The target is a dirigent protein from plants of the BOP clade.

Target sequence: MHDVLTGATPTAVQVLNGPGGHFGDTIVIDDVLTATASRSSSAVGRAMGQYIWASAGNPELLVSMEVVLTSGPYAGSSVTVVGRDDIGAPVRELSVVGGTGQFRMATGYVLWKTVSLDHPNAVLELDVYVNP

Starting antibody Fv, each chain numbered sequentially: VH: DVQLQESGPSLVKPSQTLSLTCSVTGDSVTRGFWSWIRKFPGNRLEYMGYVDPDGDTRYNPSLKSRISITRDTSKNQYYLDLNSVTTEDTATYYCANHNGDYWGQGTLVTVSA VL: DIVLTQSPATLSVTPGNSVSLSCRASQSVGFFLHWYQQKSHESPRLLIKAAVSRVSGIPSRFSGSGSGTDFTLSINSVETEDFGMYFCQQIDSRPRTFGGGTKLEIK

The two are predicted to dock like this:
């Protein structure tokens, strides 16, 4: 997952500024998912949604996003992911709360970690576990 | 278990190129983000730059005209080249992953005539 | 470049007492600040990520606090193994920068 806020073709944009510090800052995303951390690896999907800086005292985000597969046997199907992202933790767990297409009524979880942070840009790894 | 180790000459003459090697074990150099940091006499640390999984680099602007970070995927190594060195480049050089979790032991490079 | 000012430059403490180390940024860096420990002849060790998040394997006597421009590393009941240099690093803006360090030494 490549979260890019800078340059000519950003994948994320800040749409709300919080009342000081980061708390309340809201970013809308349309990030590319690739097979590896390499930007040139095969595109496998997109993550569309938002994250909100939702803790005044800790670096914690609330993430709500749709993970849409764009290649492979499940292309066009999606999972809905919601959860708390404590960006200081090495691995963060988010919930799969539903899905569409071949993932209709899906449950599961996502293990989410930061591969690189070159703020404001990030490369993130998602391990998605879905119960049919 | 990721391990990093610096190697290269401990003495370099002014105006020459300082060249160091970082050997990576426990991860692939093509999958990670790999950095160089140096510590000057007097305990001042400077972030020099990194190379990403695509081979793209980001350098500290203060070094941009002199620094090159490259990698050799077949040897699982990445490299620092610093051109046109002066005595002010005398420092302990560290290789590290970009997130700062894994560091090499450091190698002292002295620039003197 | 973002300047990180660490104070005090040297902090003398008797083992068993608690200390606080300060890092002040020249502009807001949010939570994007790390703390490192470096003992003589060793490489830096990451203690605290994102201002407040203790790295796995770091003793619970270490804690970080603050956001924006003012940050504190606290060590409860200092142990003899804690003596050495402590550096803050901001990762909010390029280039990443380090503070000048605080030397923690035995009183």
């Amino acid at each position: 997952m490549h979260d890019v806020l800078t340059g000519a073709t950003p994948t994320a944009v800040q749409v709300l500024n919080g009342p000081g510090g980061h708390f309340g800052d809201t970013i809308v995303i349309d990030d590319v998912l690739t097979a590896t951390a390499s930007r040139s690896s095969s595109a496998v999907g997109r993550a569309m949604g938002q994250y909100i800086w939702a803790s005044a005292g800790n670096p914690e985000l609330l993430v709500s996003m749709e993970v849409v597969l764009t290649s492979g046997p499940y292309a066009g199907s999606s999972v809905t992911v919601v959860g708390r992202d404590d960006i200081g933790a090495p691995v963060r767990e988010l919930s799969v709360v539903g899905g569409t297409g071949q993932f209709r009524m899906a449950t599961g979880y996502v293990l989410w970690k930061t591969v690189s942070l070159d703020h404001p840009n990030a490369v993130l790894e998602l391990d998605v576990y879905v119960n049919p | 278990d990721v391990q990093l180790q610096e190697s290269g000459p401990s003495l370099v003459k002014p105006s020459q190129t300082l060249s160091l090697t970082c050997s990576v074990t426990g991860d692939s150099v093509t999958r990670g983000f790999w950095s160089w940091i140096r510590k000057f006499p007097g305990n001042r640390l400077e972030y020099m730059g990194y190379v990403d999984p695509d081979g793209d680099t980001r350098y500290n602007p203060s070094l941009k005209s002199r620094i090159s970070i490259t990698r050799d995927t077949s040897k699982n190594q990445y490299y620092l080249d610093l051109n046109s060195v002066t005595t002010e480049d005398t420092a302990t050089y560290y290789c590290a992953n970009h997130n700062g979790d894994y560091w090499g032991q450091g190698t002292l490079v002295t620039v003197s005539a | 470049d973002i300047v990180l000012t660490q104070s005090p430059a040297t902090l003398s403490v008797t083992p068993g007492n608690s200390v606080s180390l300060s890092c002040r940024a020249s502009q807001s860096v949010g939570f994007f600040l790390h703390w490192y420990q470096q003992k003589s002849h060793e490489s830096p060790r990451l203690l605290i990520k994102a201002a407040v998040s203790r790295v796995s394997g770091i003793p619970s006597r270490f804690s970080g606090s603050g956001s924006g421009t003012d940050f504190t590393l606290s060590i409860n009941s200092v142990e003899t193994e804690d003596f050495g240099m402590y550096f803050c690093q901001q990762i909010d803006s390029r280039p990443r920068t380090f503070g000048g360090g605080t030397k923690l030494e035995i009183k």

Both the structures and the effects of the sequence changes were computed, not measured: each effect was inferred from the score that a structure prediction model gave the interface.

## Design 1: heavy-chain F33Y and P53F

The first design carried two mutations in the heavy chain, F33Y in CDR-H1 and P53F in CDR-H2. In the starting design, which served as the first template, heavy-chain F33 lay against target residues V115, S116 and V123, and heavy-chain P53 against A37 and S38. The pair is predicted to be deleterious, so the template was unchanged. In the model, Y33 kept only its contact with S116. F53 still covered A37 and S38 and also reached V123, but the neighboring heavy-chain D54 lost its hydrogen bonds to S40 and its packing against R39. One possible reason is that the polar hydroxyl of tyrosine suits the two valines less well than phenylalanine does.

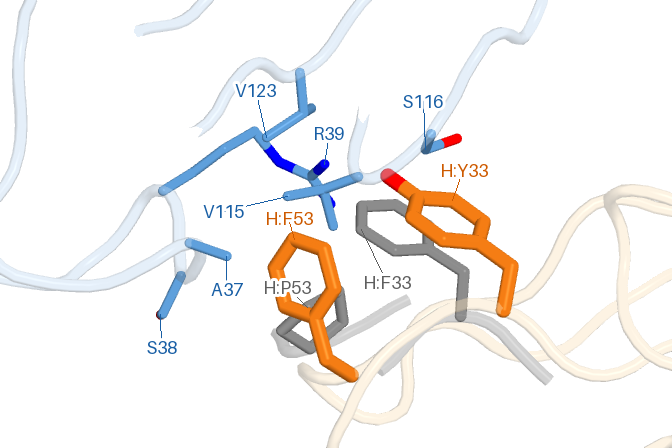
Close-up of heavy-chain F33Y and P53F with target residues A37, S38, R39, V115, S116 and V123; the old side chains are gray, the new ones orange and the target's residues blue. Here and below, any dashes link polar atoms that lie close in one sampled model; some don't hold up in repeat predictions, and the text doesn't count them.

## Design 2: heavy-chain D52Q and H98W, light-chain F32A and S53H

Four mutations were made together. In the template, heavy-chain D52 formed a salt bridge with target R39, and heavy-chain H98 packed against S116 and hydrogen-bonded to the backbone of L117. Light-chain F32 sat among W53, I87, L117 and H119, while light-chain S53 touched G88. This design is computed to be strongly unfavorable, and the template was kept. The model did not place the antibody reliably on the site, so no new contacts can be described. The losses of a negative charge opposite R39 and of an aromatic ring among hydrophobic residues are both plausible contributors, but they cannot be separated here.

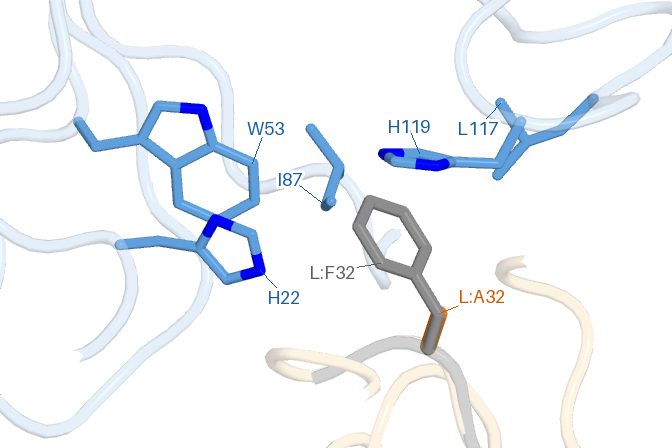
Close-up of light-chain F32A, laid onto the earlier design's pose, with target residues H22, W53, I87, L117 and H119.

## Design 3: heavy-chain D54H and light-chain I91H

Here one mutation fell in each chain. Heavy-chain D54, in CDR-H2, was among the most connected residues of the template: it hydrogen-bonded to the side chains of S38 and S40 and to the backbone of R39 and S40, and packed against S38 and R39. Light-chain I91, in CDR-L3, made only marginal contact with L117 and H119. The design underperforms the template in silico by a large margin and was not carried forward. Its predicted placement was too uncertain to read contacts from. Histidine lacks the negative charge of aspartate, which probably makes it a poorer neighbor for the positively charged R39, although I91H may also have contributed.

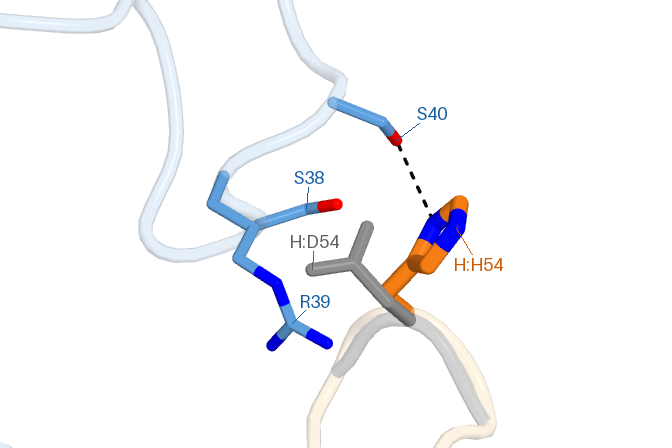
Close-up of heavy-chain D54H with target residues S38, R39 and S40.

## Design 4: heavy-chain F33Q and H98T, light-chain F32Q and R96M

The fourth design replaced two residues in each chain. Heavy-chain F33 and H98 and light-chain F32 had the template contacts already described. Light-chain R96, in CDR-L3, used its side chain to hydrogen-bond to the backbone of L117. Together the four mutations are predicted to be highly deleterious, leaving the template in place. Again the model gave no dependable arrangement at the interface. Two of the changes put polar glutamine where phenylalanine had met largely hydrophobic target surface, which may have weakened the predicted interface.

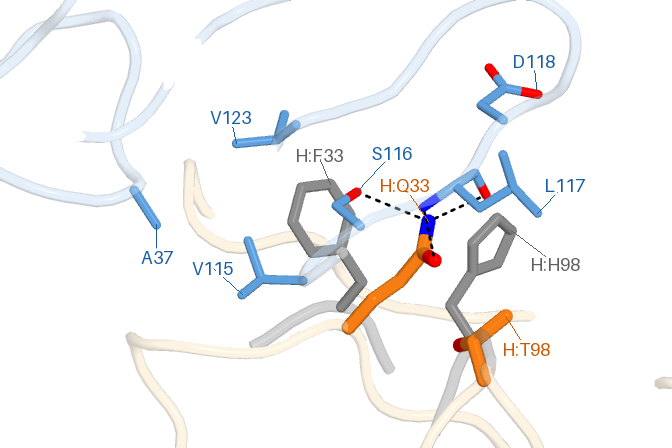
Close-up of heavy-chain F33Q and H98T with target residues A37, V115, S116, L117, D118 and V123.

## Design 5: light-chain F32W and D92Q

Both mutations were in the light chain. F32 occupied the pocket formed by W53, I87, L117 and H119, and D92, in CDR-L3, hydrogen-bonded to H119 through both its backbone and its side chain. The result is predicted to be neutral, and the template did not change. W32 touched the same four residues and added a hydrogen bond to H119. Q92 kept the backbone hydrogen bond and packed against H119, but no longer bonded to it through its side chain, and light-chain F31 lost its contact with G57. Tryptophan is, like phenylalanine, a large aromatic residue, which probably explains why the pocket accommodated it.

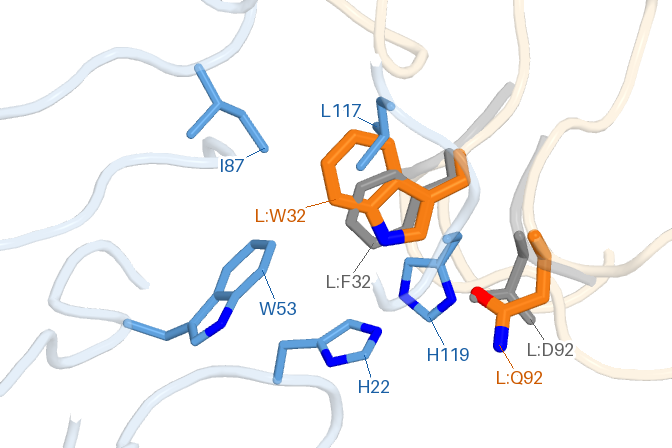
Close-up of light-chain F32W and D92Q with target residues H22, W53, I87, L117 and H119.

## Design 6: heavy-chain F33M and light-chain F32T

This design changed one phenylalanine in each chain: F33, against V115, S116 and V123, and F32, against W53, I87, L117 and H119. By the score it is far inferior to the template, which was retained. No trustworthy set of contacts emerged from the model. Both mutations removed an aromatic ring, and the loss of that broad, hydrophobic surface is a reasonable explanation, though the share of each is unknown.

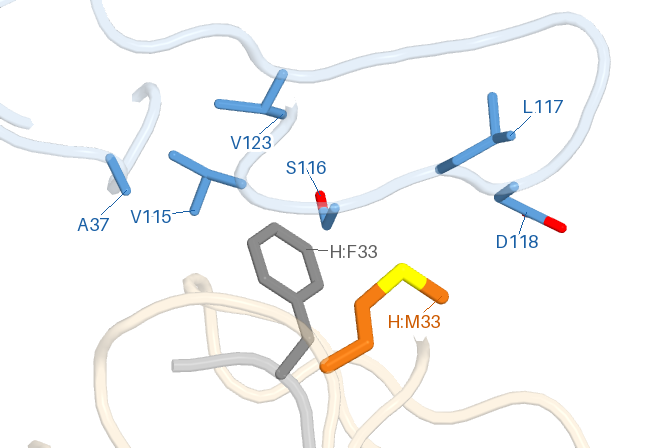
Close-up of heavy-chain F33M with target residues A37, V115, S116, L117, D118 and V123.

## Design 7: heavy-chain R31Y and light-chain A50V

Heavy-chain R31, in CDR-H1, came only just within reach of target A37, and light-chain A50, in CDR-L2, packed against P59. Combined, R31Y and A50V outperform the template in silico, and this design became the new template. Y31 now lay against T36, while V50 kept P59 and extended to I87. Heavy-chain H98 lost its firm contact with S116. The larger hydrophobic side chain of valine probably suits P59 and I87, but the gain cannot be assigned to either mutation alone.

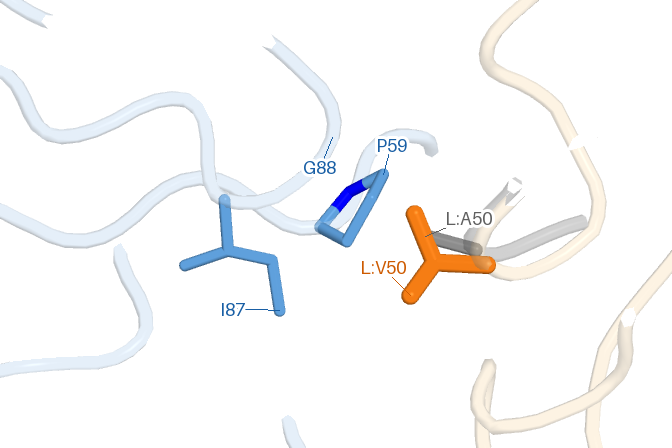
Close-up of light-chain A50V with target residues P59, I87 and G88.

## Design 8: heavy-chain F33L and H98R, light-chain V50A and S53Y

Built on the new template, this design included V50A, which restored the original alanine. V50 had packed against P59 and I87, and S53 against G88. Heavy-chain F33 still covered V115, S116 and V123, whereas H98 had only slight contact with S116, L117 and D118. The combination is computed to be very unfavorable, and the template stood. The predicted complex was too poorly defined to show what the new residues did. Leucine lacks the aromatic ring of phenylalanine, which may have mattered at position 33, but three other changes accompanied it.

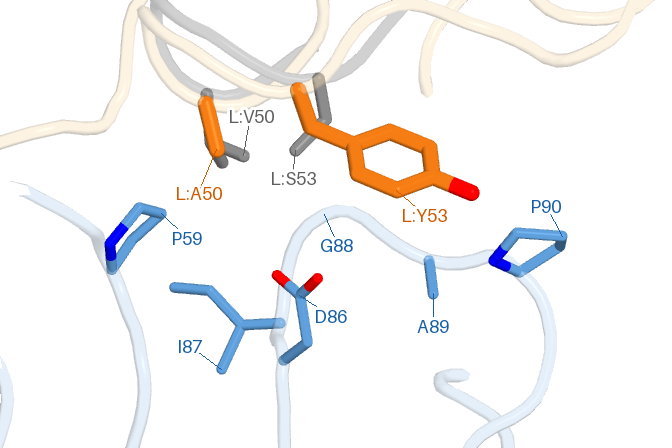
Close-up of light-chain V50A and S53Y with target residues P59, D86, I87, G88, A89 and P90.

## Design 9: heavy-chain P53N and R58I, light-chain G30R and R94Q

Heavy-chain P53 packed against A37 and S38, and R58, also in CDR-H2, was at the margin of D118. Light-chain G30 lay close to H22 without firm contact, and R94 formed a salt bridge with D118. With all four mutations, the design is inferior to the template by the score and was set aside. N53 hydrogen-bonded to the backbone of A37, and R30 gained contacts with H22 and H119. Heavy-chain Y31 moved from T36 to V115 and E125. I58 remained marginal, and Q94 kept only a hydrogen bond to D118. Replacing the charged arginine at position 94 with neutral glutamine may have outweighed the new contacts.

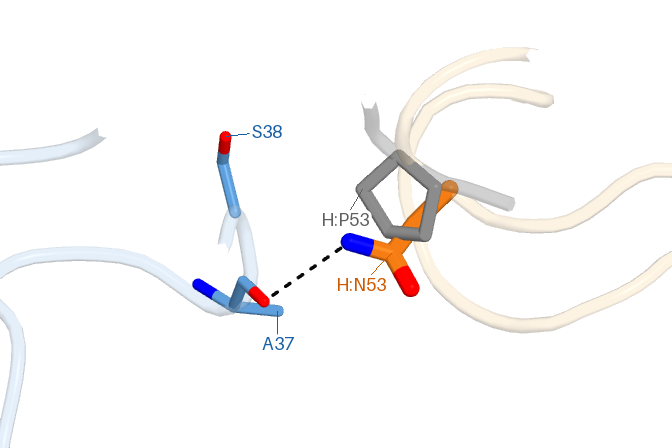
Close-up of heavy-chain P53N with target residues A37 and S38.

## Design 10: heavy-chain V29I and light-chain I91V

Both mutations exchanged one aliphatic residue for another. Heavy-chain V29 had no lasting contact with the target, and light-chain I91 had only fleeting ones with L117 and H119. The pair is predicted to be neutral, so the template stayed the same. I29 still made no contact, and V91 remained near H119 alone. Such small changes in size, at positions that hardly met the target, would be expected to have little effect.

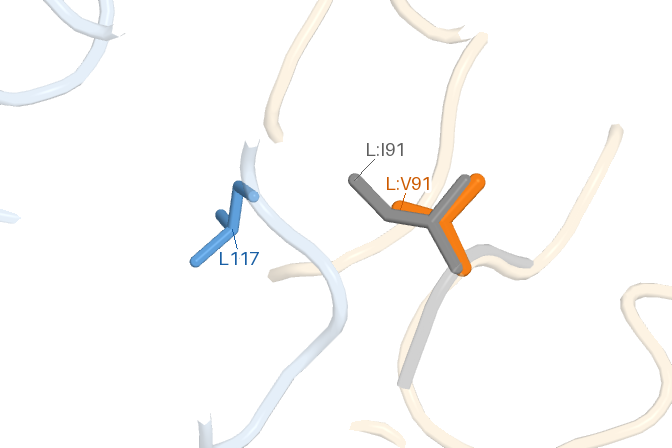
Close-up of light-chain I91V with target residue L117.

## Design 11: heavy-chain G32R and P53S

Heavy-chain G32, in CDR-H1, did not contact the target, while P53 packed against A37 and S38. This pair is predicted to be beneficial, and the design replaced the template. R32 only skimmed V115 and S116, and S53 kept A37 but not S38. The clearer differences lay nearby: heavy-chain Y31 packed against V115 and hydrogen-bonded to E125, and the backbone of F33 hydrogen-bonded to S116, although F33 gave up V115 and D54 its side-chain bond to S40. The new polar contact with E125 may have helped, but the contacts do not show which mutation was responsible.

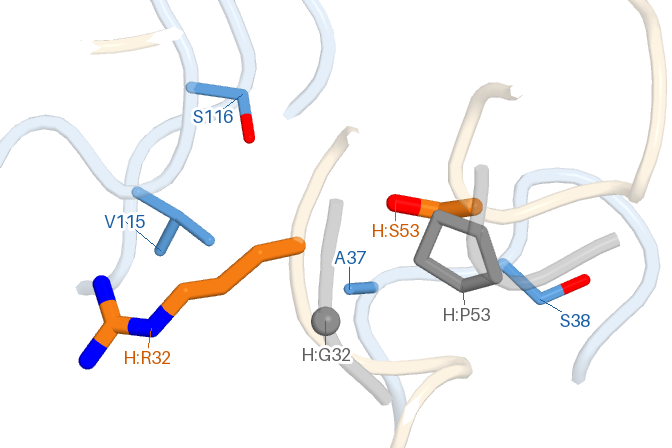
Close-up of heavy-chain G32R and P53S with target residues A37, S38, V115 and S116.

## Design 12: heavy-chain R32Q and light-chain F32L

In the current template, heavy-chain R32 stayed at the fringe of V115 and S116, and light-chain F32 packed against H22, W53, I87, L117 and H119. The design is predicted to be deleterious, and the template was kept. Q32 had the same slight contacts as the arginine, whereas L32 retained only H119. Heavy-chain N99 also lost its packing against S116. Leucine, smaller and not aromatic, probably fills the light-chain pocket less well.

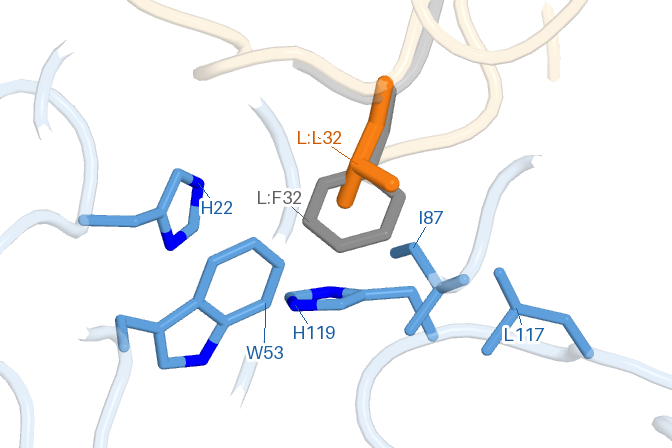
Close-up of light-chain F32L with target residues H22, W53, I87, L117 and H119.

## Design 13: heavy-chain F33W and H98I, light-chain F31Y and F32W

Four mutations were again combined. Heavy-chain F33 packed against S116, D118 and V123, with a backbone hydrogen bond to S116, and H98 packed against and hydrogen-bonded to D118. Light-chain F31 covered G57, N58 and P59, next to F32 in its pocket. The design is superior to the template by the score and took its place. W33 preserved every contact of F33, and I98 packed against S116 and D118. Y31 exchanged G57 for W53, and W32 lost H22 but hydrogen-bonded to H119. Heavy-chain R58 also formed a salt bridge with D118. Large aromatic side chains evidently remained compatible with both pockets in the model, though no single mutation can be credited.

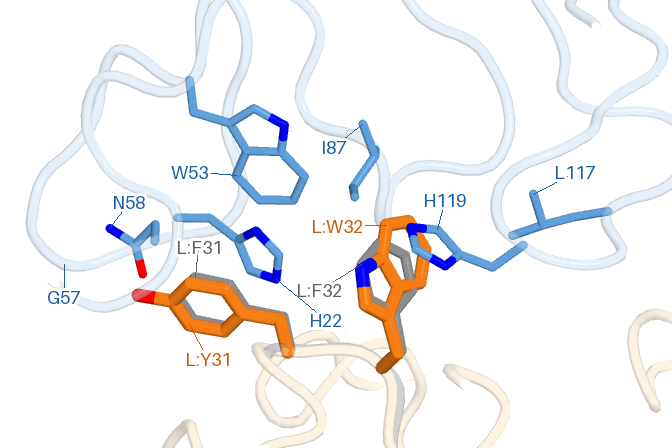
Close-up of light-chain F31Y and F32W with target residues H22, W53, G57, N58, I87, L117 and H119.

## Design 14: heavy-chain W33T and light-chain S53N

Heavy-chain W33 packed against S116, D118 and V123, and light-chain S53 against G88. Changing both is computed to be unfavorable, and the template was retained. T33 hydrogen-bonded to S116 through its side chain as well as its backbone, but no longer packed against the target. N53 kept G88 and gained a hydrogen bond to D86. Elsewhere, the salt bridge between heavy-chain R58 and D118 disappeared. Threonine is much smaller than tryptophan, and the lost packing probably cost more than the added hydrogen bonds returned.

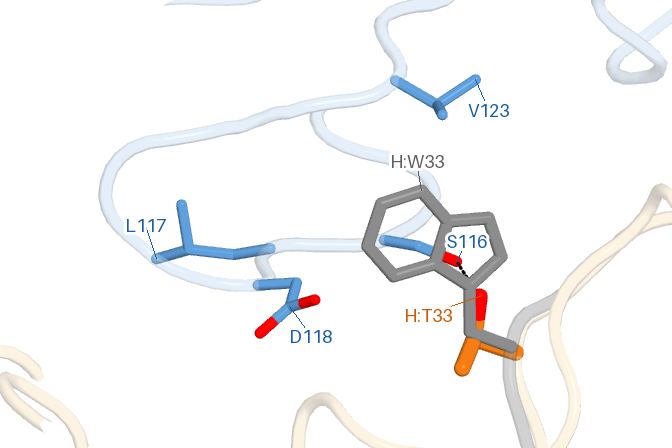
Close-up of heavy-chain W33T with target residues S116, L117, D118 and V123.

## The best design

Design 13 was the overall best, and is predicted to be far superior to the starting antibody.

Final sequence: VH: DVQLQESGPSLVKPSQTLSLTCSVTGDSVTYRWWSWIRKFPGNRLEYMGYVDSDGDTRYNPSLKSRISITRDTSKNQYYLDLNSVTTEDTATYYCANINGDYWGQGTLVTVSA VL: DIVLTQSPATLSVTPGNSVSLSCRASQSVGYWLHWYQQKSHESPRLLIKVAVSRVSGIPSRFSGSGSGTDFTLSINSVETEDFGMYFCQQIDSRPRTFGGGTKLEIK

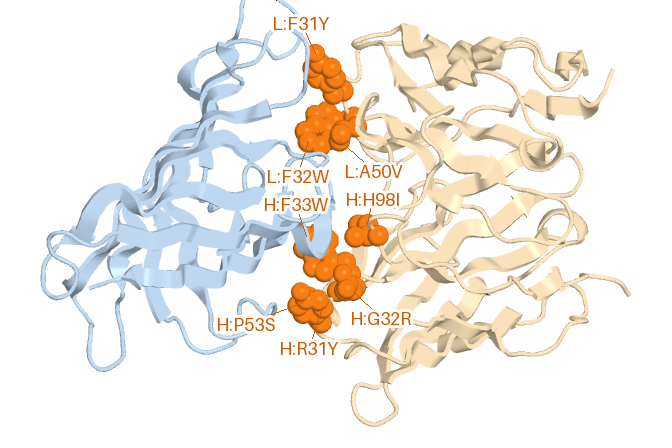
The whole final complex, with the target in pale blue, the binder in pale orange and the side chains that differ from the start as orange spheres.

## What this target favors in a binder

Every design changed at least two residues, so these lessons rest on patterns across designs, and whether any of the antibodies really binds is unknown.

The predictions most consistently favor large aromatic residues at heavy-chain 33 and light-chain 32. Phenylalanine and tryptophan served at both, whereas designs with smaller or non-aromatic replacements fared worse. Tyrosine at heavy-chain 33 also appeared in a weaker design, so aromaticity alone may not suffice there.

Charge is the second theme. Acidic heavy-chain residues D52 and D54 faced target R39, and light-chain R94 faced D118; designs that removed any of these charges lost ground. Light-chain R96, bonded to the backbone of L117, is also best kept on present evidence.

At the edges, heavy-chain Y31 and light-chain V50 arrived together in an improved design and were retained. Serine at heavy-chain 53 appeared in a better design, phenylalanine and asparagine in worse ones, which tentatively favors a small residue. Light-chain S53 is best left alone, since histidine, tyrosine and asparagine all occurred in weaker designs. Heavy-chain 98 remains unclear: isoleucine was accepted, but tryptophan, threonine and arginine were tested only in heavily altered designs.

Above all, the predictions advise against emptying the two aromatic positions or neutralizing the charges opposite R39 and D118. New hydrogen bonds did not reliably make up for such losses.